The target is an endonuclease from Caudoviricetes, the tailed bacteriophages; the sequence used may represent only one domain of the protein.

Target sequence: MLELIQDARNREPNCALYLYYIPRESLYYIADHHLKVKMPDGSWKEHLRYIDCFNPSNTYARSLDMFKVDRWQVLTASEAREFYETGNLPL

The binder is a nanobody of 117 residues, numbered sequentially along its chain rather than by an antibody scheme.

Starting sequence: QVQLQESGGGLVQPGGSLRLSCAASGSSVSSNIAGWYRQAPGKQREPVAISIKGGGAAYAEPVKGRFTISRDNAQNKVYLQMNSLKPEDTAVYYCWLLLFETAEESWGQGTQVTVSS

Predicted starting complex, target first:
Amino acid sequence: MLELIQDARNREPNCALYLYYIPRESLYYIADHHLKVKMPDGSWKEHLRYIDCFNPSNTYARSLDMFKVDRWQVLTASEAREFYETGNLPL
Amino acid sequence: QVQLQESGGGLVQPGGSLRLSCAASGSSVSSNIAGWYRQAPGKQREPVAISIKGGGAAYAEPVKGRFTISRDNAQNKVYLQMNSLKPEDTAVYYCWLLLFETAEESWGQGTQVTVSS
């Protein structure tokens, strides 16, 4: 997940980042990626806080290691807008 | 700086219709996510209609088939056509825009819709 975030920042710096969930074709914006949560085993794990772009009352948090990179993509703002406008991801 | 101004609210009898309008400035509605929310007295603000990918729309279950969101990209406006209005639709209606570049939300001041006999 961190590599995907860094790659997206490199493609389009200084813009918001988005998550795309491939199985449902759902789009979220990353509201916070500095959120640390104490786990039951006593460790601290970094979480993404993300919000459904098309149902913003739905807010989520998930630890970075729980994102399966074959099911999730990190999009730039331009890529997310193209998905919104066309219904398709840019290549 | 994005500014949103709603209009078209008012008092209407049950079964009536209203068309809400939202004039946007400082950003384009065509390139961003637009929607309508409402807040009834004593309740949390809730989504009513939101534009989604590929020119589609998502609606809250209570309004499906009665409300329609649309946009006029040339005039930079967003509309909510509200048909078959019910007393439970009484609320302040807010225009909403999510900017892709920044993920910032913008809100209008709201327009009152009252459905009463």

The target site combines a helical stretch (Ala77 to Thr86), strand residues (Tyr18, Glu25, Leu27, Tyr29) and loops that include Cys15, Ala16 and Cys53 to Pro56. At the start, the binder's CDR1 and CDR2 gather around target Tyr84 and Phe54, while CDR3 reaches Tyr18, Tyr29 and the helix. Every structure and every statement about binding here is computed, not measured. Each mutant is compared with the baseline, the best design up to that point.

The first mutant, S51L in CDR2, gives a predicted gain. Binder Ser51 hydrogen-bonds to target Tyr84, and Leu51 keeps a bond through its backbone, so the hydroxyl appears dispensable. Binder Arg71 loses its bond to Tyr84, while binder Ser31 gains one to target Glu85, suggesting a small resettling around the helix. S51L joins the baseline.

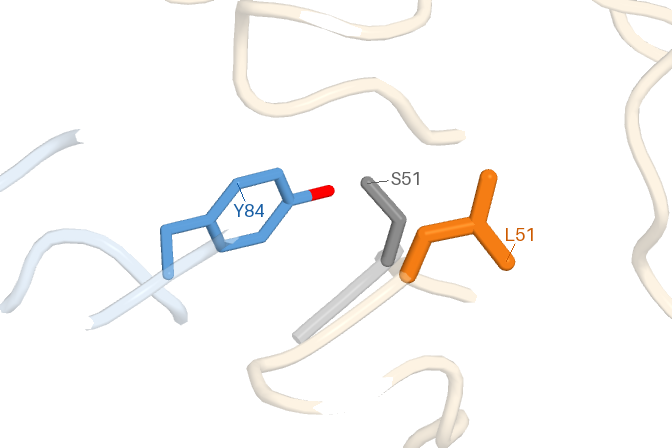
S51L beside target Tyr84, with the old side chain in gray, the new one in orange and target residues in blue. The close-ups each come from a single predicted structure, whose polar contacts are dashed; the description keeps to bonds found in a majority of the models.

With S30D and F100L, the modelled interface deteriorates. CDR1 position 30 only grazes target Glu85 with either side chain. In CDR3, Phe100 lies against target Tyr18, Ala80, Arg81 and Tyr84, with a backbone hydrogen bond to Tyr18. Leucine keeps that bond but no longer reaches Ala80, and the Ser31 bond to Glu85 disappears. Poorer filling or repulsion between Asp30 and Glu85 could be responsible.

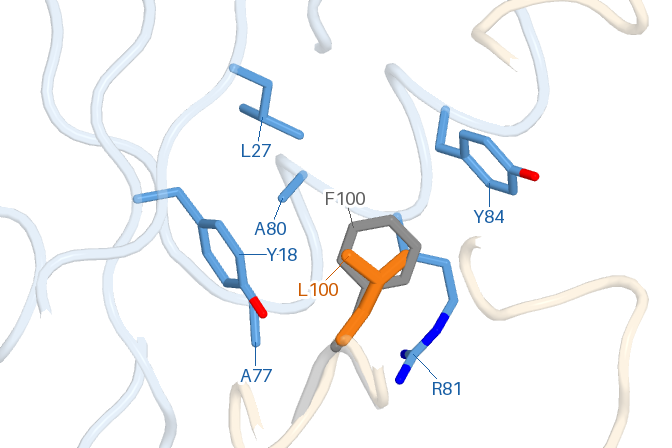
F100L with target Tyr18, Ala80, Arg81 and Tyr84.

Combining L98I and F100Y produces a large predicted loss. No reliable complex emerges, so the new contacts are unknown. In the baseline, CDR3 Leu98 rests on target Tyr29 and Cys53. Isoleucine branches closer to the backbone, and tyrosine adds a hydroxyl at a largely nonpolar site; either might fit poorly.

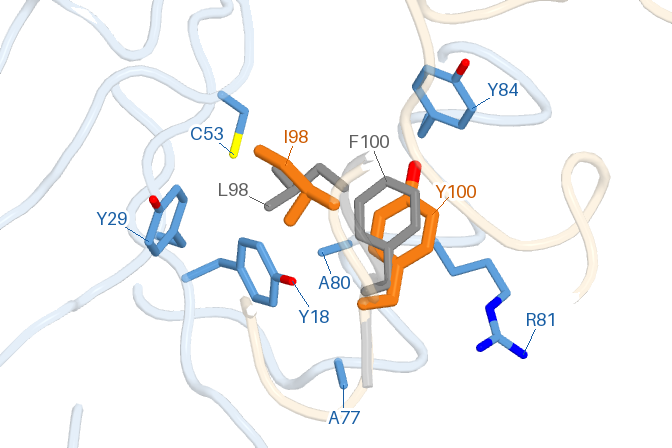
L98I and F100Y near target Tyr18, Tyr29, Cys53 and Tyr84.

For K53Q with F100H, the modelled interaction gets much weaker, and the binder cannot be placed with confidence. Lys53 in CDR2 forms a salt bridge with target Glu25 and lies along Phe83, Tyr84 and Gly87. Glutamine lacks the charge for that bridge, while histidine offers a smaller, more polar ring than phenylalanine.

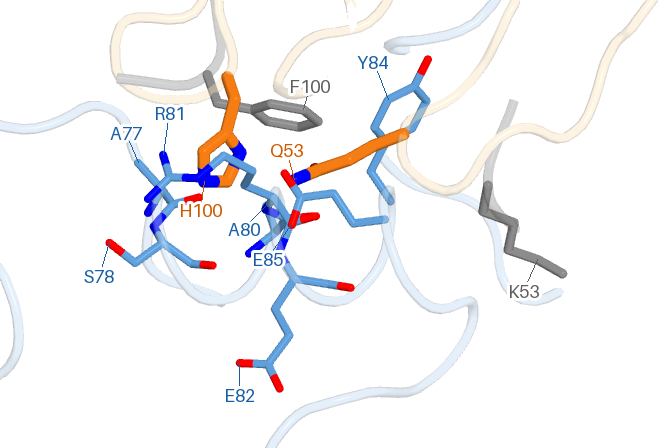
F100H and K53Q, overlaid on the earlier pose, with target Ala80, Arg81, Tyr84 and Glu85.

The K53P and F100W mutant shows a large predicted loss. Trp100 extends to target Leu27 and Ala77 and hydrogen-bonds to the Ala77 backbone. Pro53, however, gives up the salt bridge and merely brushes Tyr84 and Glu85. Binder Ser31, Leu98 and Glu101 also lose contacts, so the larger ring's added reach evidently does not compensate.

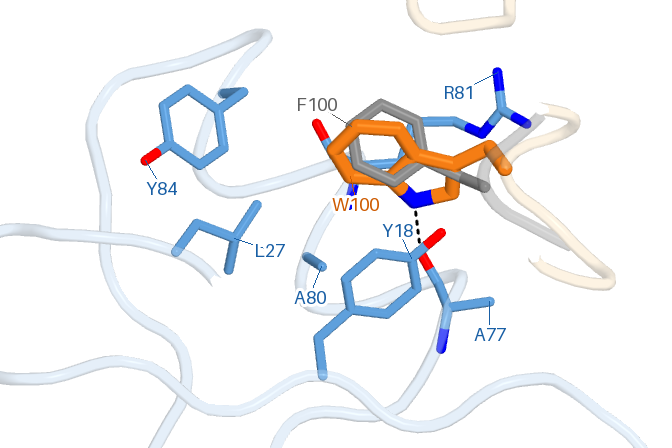
F100W with target Tyr18, Leu27, Ala77 and Tyr84.

L51W together with F100Q makes the modelled interface deteriorate sharply. The binding geometry is too uncertain to read. Tryptophan may crowd the CDR2 backbone that bonds to target Tyr84, and glutamine replaces an aromatic face with a flexible polar group.

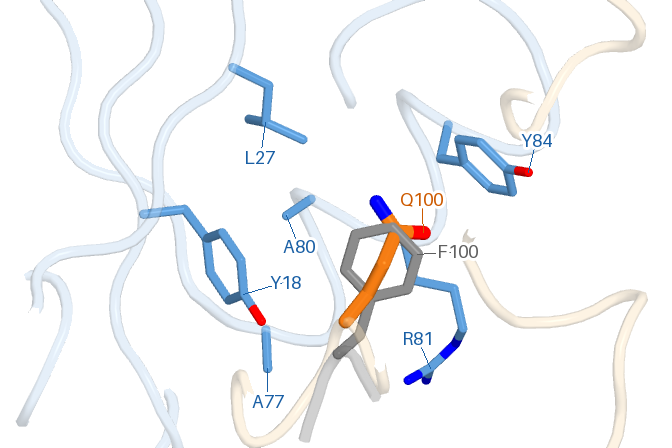
F100Q, overlaid on the earlier pose, with target Tyr18, Ala80, Arg81 and Tyr84.

A large predicted loss follows from S31N with F100Y, again without a dependable structure. Asparagine could disturb the bond from binder position 31 to target Glu85. Both mutants containing Tyr100 lose a defined pose, which casts suspicion on its hydroxyl without isolating it.

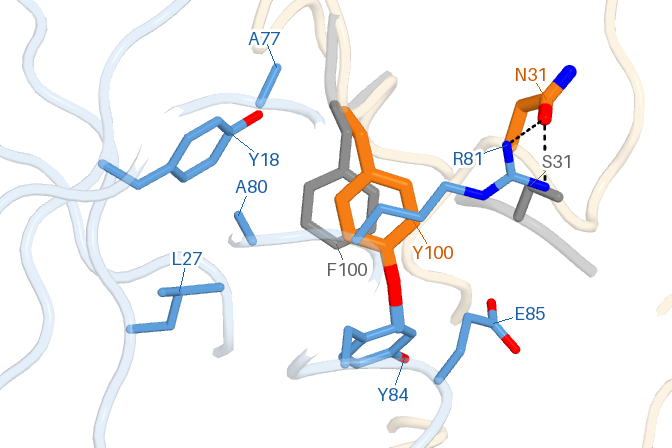
S31N and F100Y near target Tyr18, Arg81, Tyr84 and Glu85.

When F100W is paired with A103T, the modelled interaction gets weaker. Trp100 adds contact with target Leu27, and Thr103 in CDR3 touches Tyr29 as alanine does. Binder Leu98 loses target Cys53, and Ser31 switches from Glu85 to Arg81. The extra bulk may displace neighbouring residues.

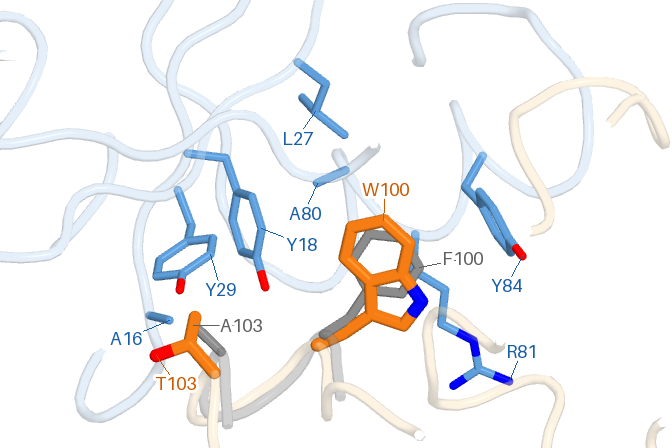
F100W and A103T with target Tyr18, Leu27, Tyr29 and Tyr84.

F100D alone causes a large predicted loss and leaves no credible binding arrangement. This mutant isolates position 100. Although target Arg81 is nearby, a short carboxylate seems unable to replace a ring nestled among Tyr18, Ala80 and Tyr84, where shedding its water would be costly.

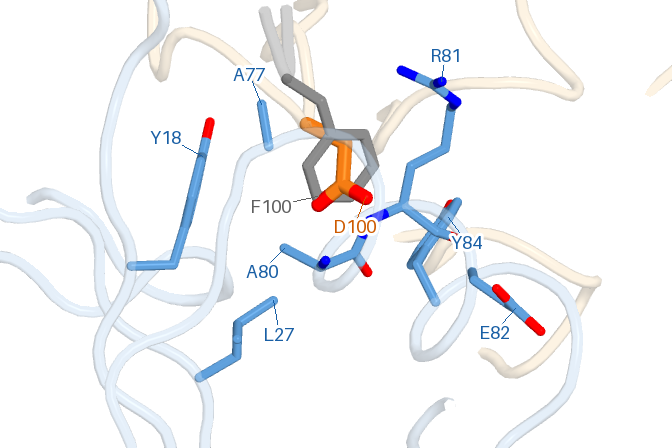
F100D, overlaid on the earlier pose, with target Tyr18, Ala80, Arg81 and Tyr84.

The modelled interface deteriorates with N32R in CDR1. Both side chains leave the backbone bond to target Tyr84 intact. Binder Ser31, Tyr37 and Arg71 even gain contacts with target Arg81, Pro56 and Tyr84, respectively, so the contacts do not explain the result.

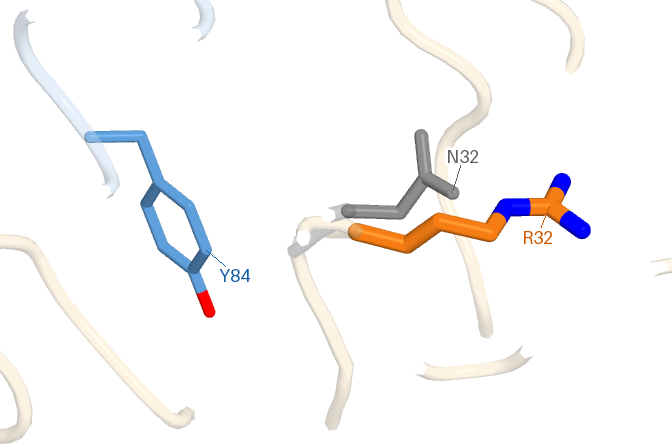
N32R beside target Tyr84.

I33L with I52F gives a large predicted loss. Leu33 in CDR1 still meets target Cys53, Phe54 and Tyr84, and Phe52 in CDR2 still meets Phe54. Only the contact between binder Leu98 and target Cys53 disappears. That hardly accounts for the size of the loss, although this hydrophobic patch may be sensitive to side-chain shape.

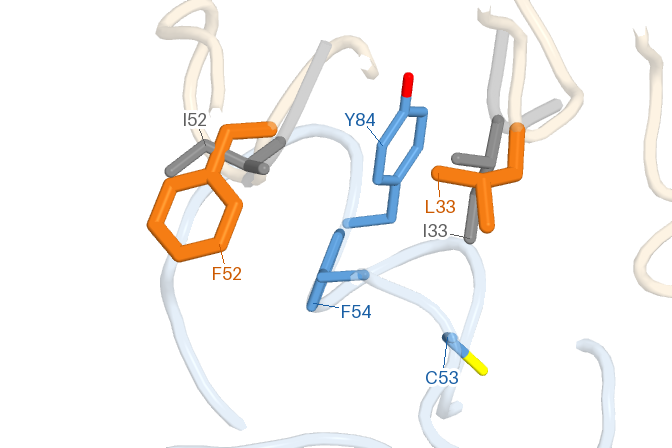
I33L and I52F with target Cys53, Phe54 and Tyr84.

S31N with I50L leaves the modelled interaction essentially unchanged. Asn31 bonds to target Arg81 instead of Glu85, and Leu50 in CDR2 retains contact with Phe54. New polar links, including a salt bridge from binder Arg71 to Glu85, may offset the loss of Lys53 from Tyr84 and of Leu98 from target Cys53. Tolerance of Asn31 here points further toward Tyr100 as the earlier liability. The baseline stands.

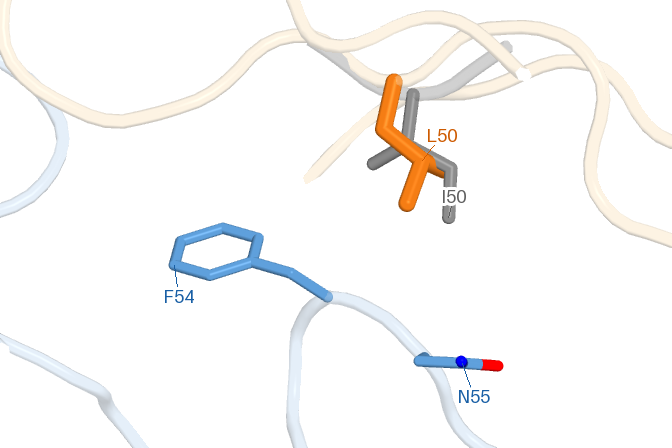
I50L with target Phe54 and Asn55.

With I50V and L98F, the modelled interface improves. The smaller Val50 almost withdraws from target Phe54, while Phe98 adds Tyr18 to the existing Tyr29 and Cys53 contacts. Binder Trp96 now reaches Phe54, Phe100 reaches Leu27, and Ser31 lies against Arg81. A ring between target tyrosines plausibly fills the space better, but the two changes are not tested separately. Both enter the baseline.

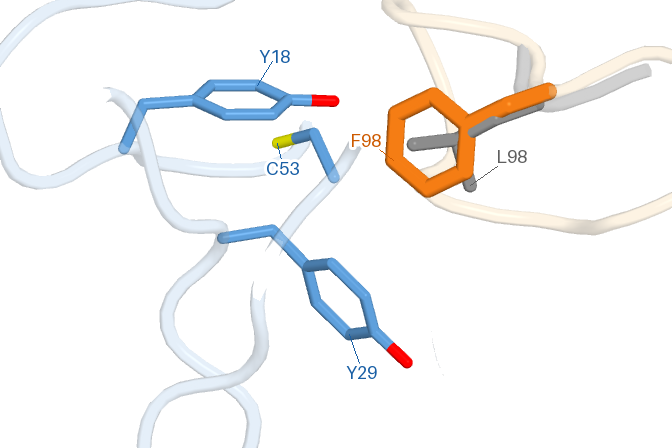
L98F with target Tyr18, Tyr29 and Cys53.

The modelled interaction gets much weaker with G54I and A103I. Ile54 in CDR2 keeps its backbone bond to target Tyr84 and adds Thr86, while Ile103 adds Ala16. However, binder Lys53 loses Tyr84 and Gly87. Binder Glu101 leaves Cys15 and gains a salt bridge to Arg81, but also approaches the like-charged Glu12. The branched side chains may push both loops out of position.

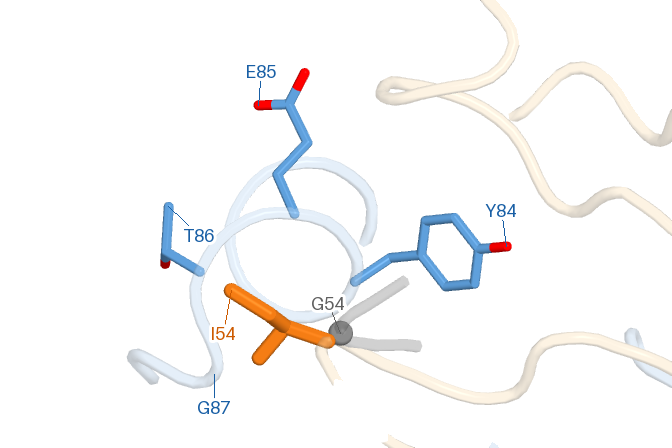
G54I with target Tyr84, Glu85, Thr86 and Gly87.

E101D in CDR3 makes no appreciable predicted difference. Aspartate preserves the contact with target Cys15 and the backbone bond to Ala16, and adds a salt bridge to Arg81. That bridge may be too exposed to water to contribute much. Glu101 is retained.

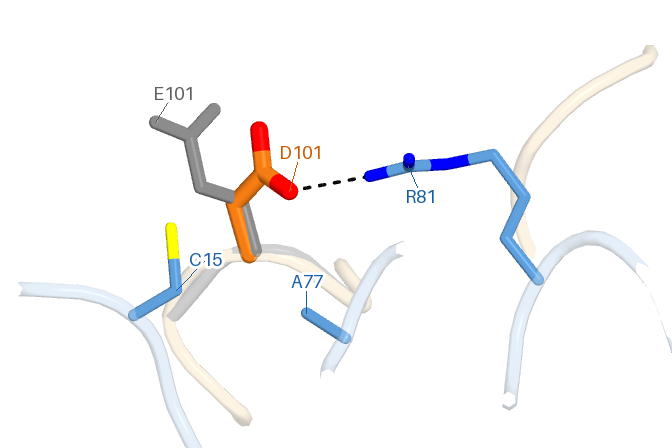
E101D with target Cys15, Ala77 and Arg81.

K53Y combined with F100W results in a predicted loss. Tyr53 replaces the salt bridge to target Glu25 with a hydrogen bond and loses Gly87. Trp100 reaches nothing that Phe100 does not already touch. Binder Gly54 loses its bond to Tyr84, Ser31 its bond to Glu85, and Trp96 its contact with Phe54, consistent with larger rings loosening the surrounding fit.

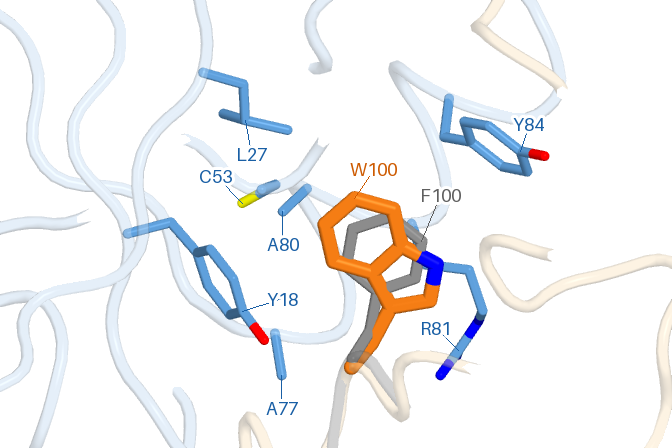
F100W with target Tyr18, Leu27, Arg81 and Tyr84.

For I33L with F98Y, the modelled interface deteriorates markedly, and no trustworthy pose is found. Both positions border target Cys53 in the baseline. Tyr98 might bury an unpartnered hydroxyl, but Leu33 also appears in an earlier large predicted loss, so either change could be at fault.

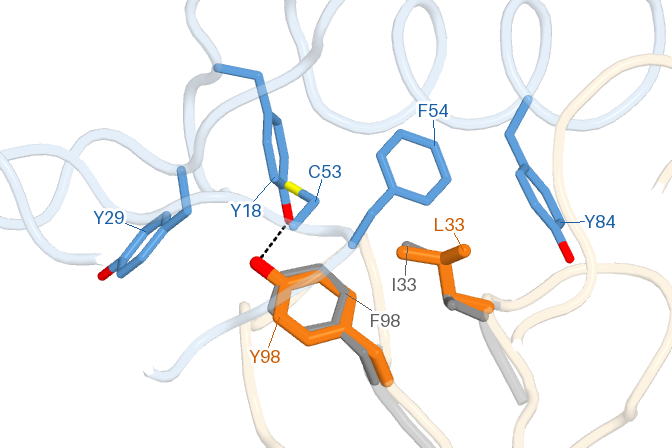
I33L and F98Y near target Tyr18, Tyr29, Cys53 and Phe54.

G54S holds the modelled interaction about level. Serine keeps the backbone bond to target Tyr84 and adds hydrogen bonds to the backbone of Thr86 and Gly87, while binder Lys53 loses Gly87. A small polar side chain thus seems to fit without a net benefit, and glycine stays.

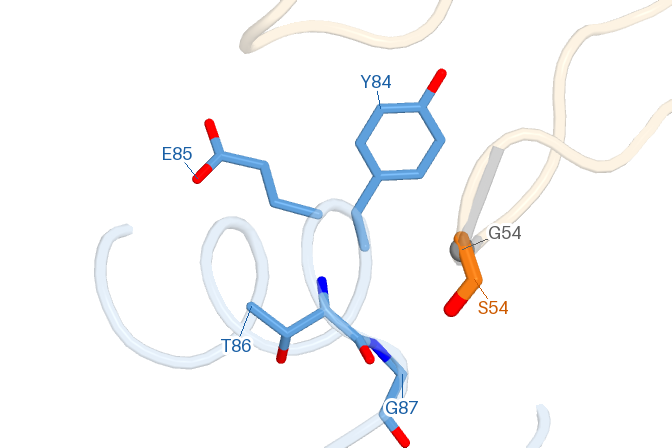
G54S with target Tyr84, Thr86 and Gly87.

The best design overall carries I50V, S51L and L98F. It shows a large predicted gain over the start, and its interface is modelled with confidence.

Final sequence: QVQLQESGGGLVQPGGSLRLSCAASGSSVSSNIAGWYRQAPGKQREPVAVLIKGGGAAYAEPVKGRFTISRDNAQNKVYLQMNSLKPEDTAVYYCWLFLFETAEESWGQGTQVTVSS

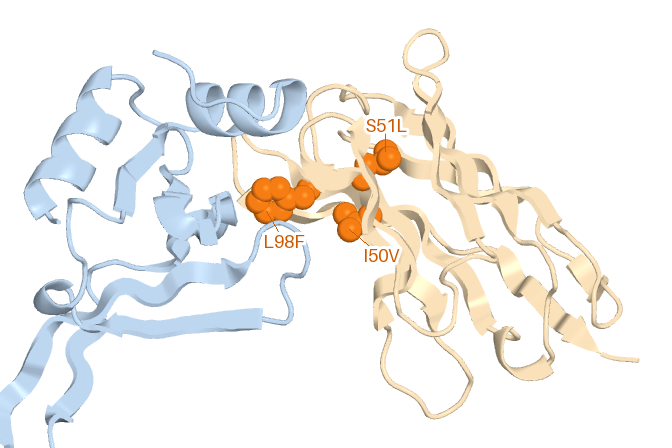
The final complex, with the target in pale blue, the binder in pale orange and side chains that differ from the start as orange spheres.

The predictions favor a binder that surrounds target Tyr84 with backbone hydrogen bonds, from positions 32, 51 and 54, and covers the adjacent aromatic surface with closely fitting nonpolar side chains. Phenylalanine is preferred at position 100, among target Tyr18, Leu27, Ala80, Arg81 and Tyr84. Phe98, accompanied by Val50, covers Tyr18, Tyr29 and Cys53, while binder Ile33, Ile52 and Trp96 enclose target Phe54. Leucine is favored over serine at 51, and Lys53 supplies a positive charge for target Glu25. Position 54 accepts glycine or serine, and position 101 either acidic residue.

The predictions argue against aspartate at 100 and arginine at 32. Less certainly, because the changes come in pairs, they disfavor other replacements of Phe100, replacement of Lys53, leucine at 33, tyrosine or isoleucine at 98, and added bulk at 51, 52 or 103 or a large side chain at 54. Extra contacts bring no predicted benefit in several mutants, particularly where neighbouring residues lose theirs.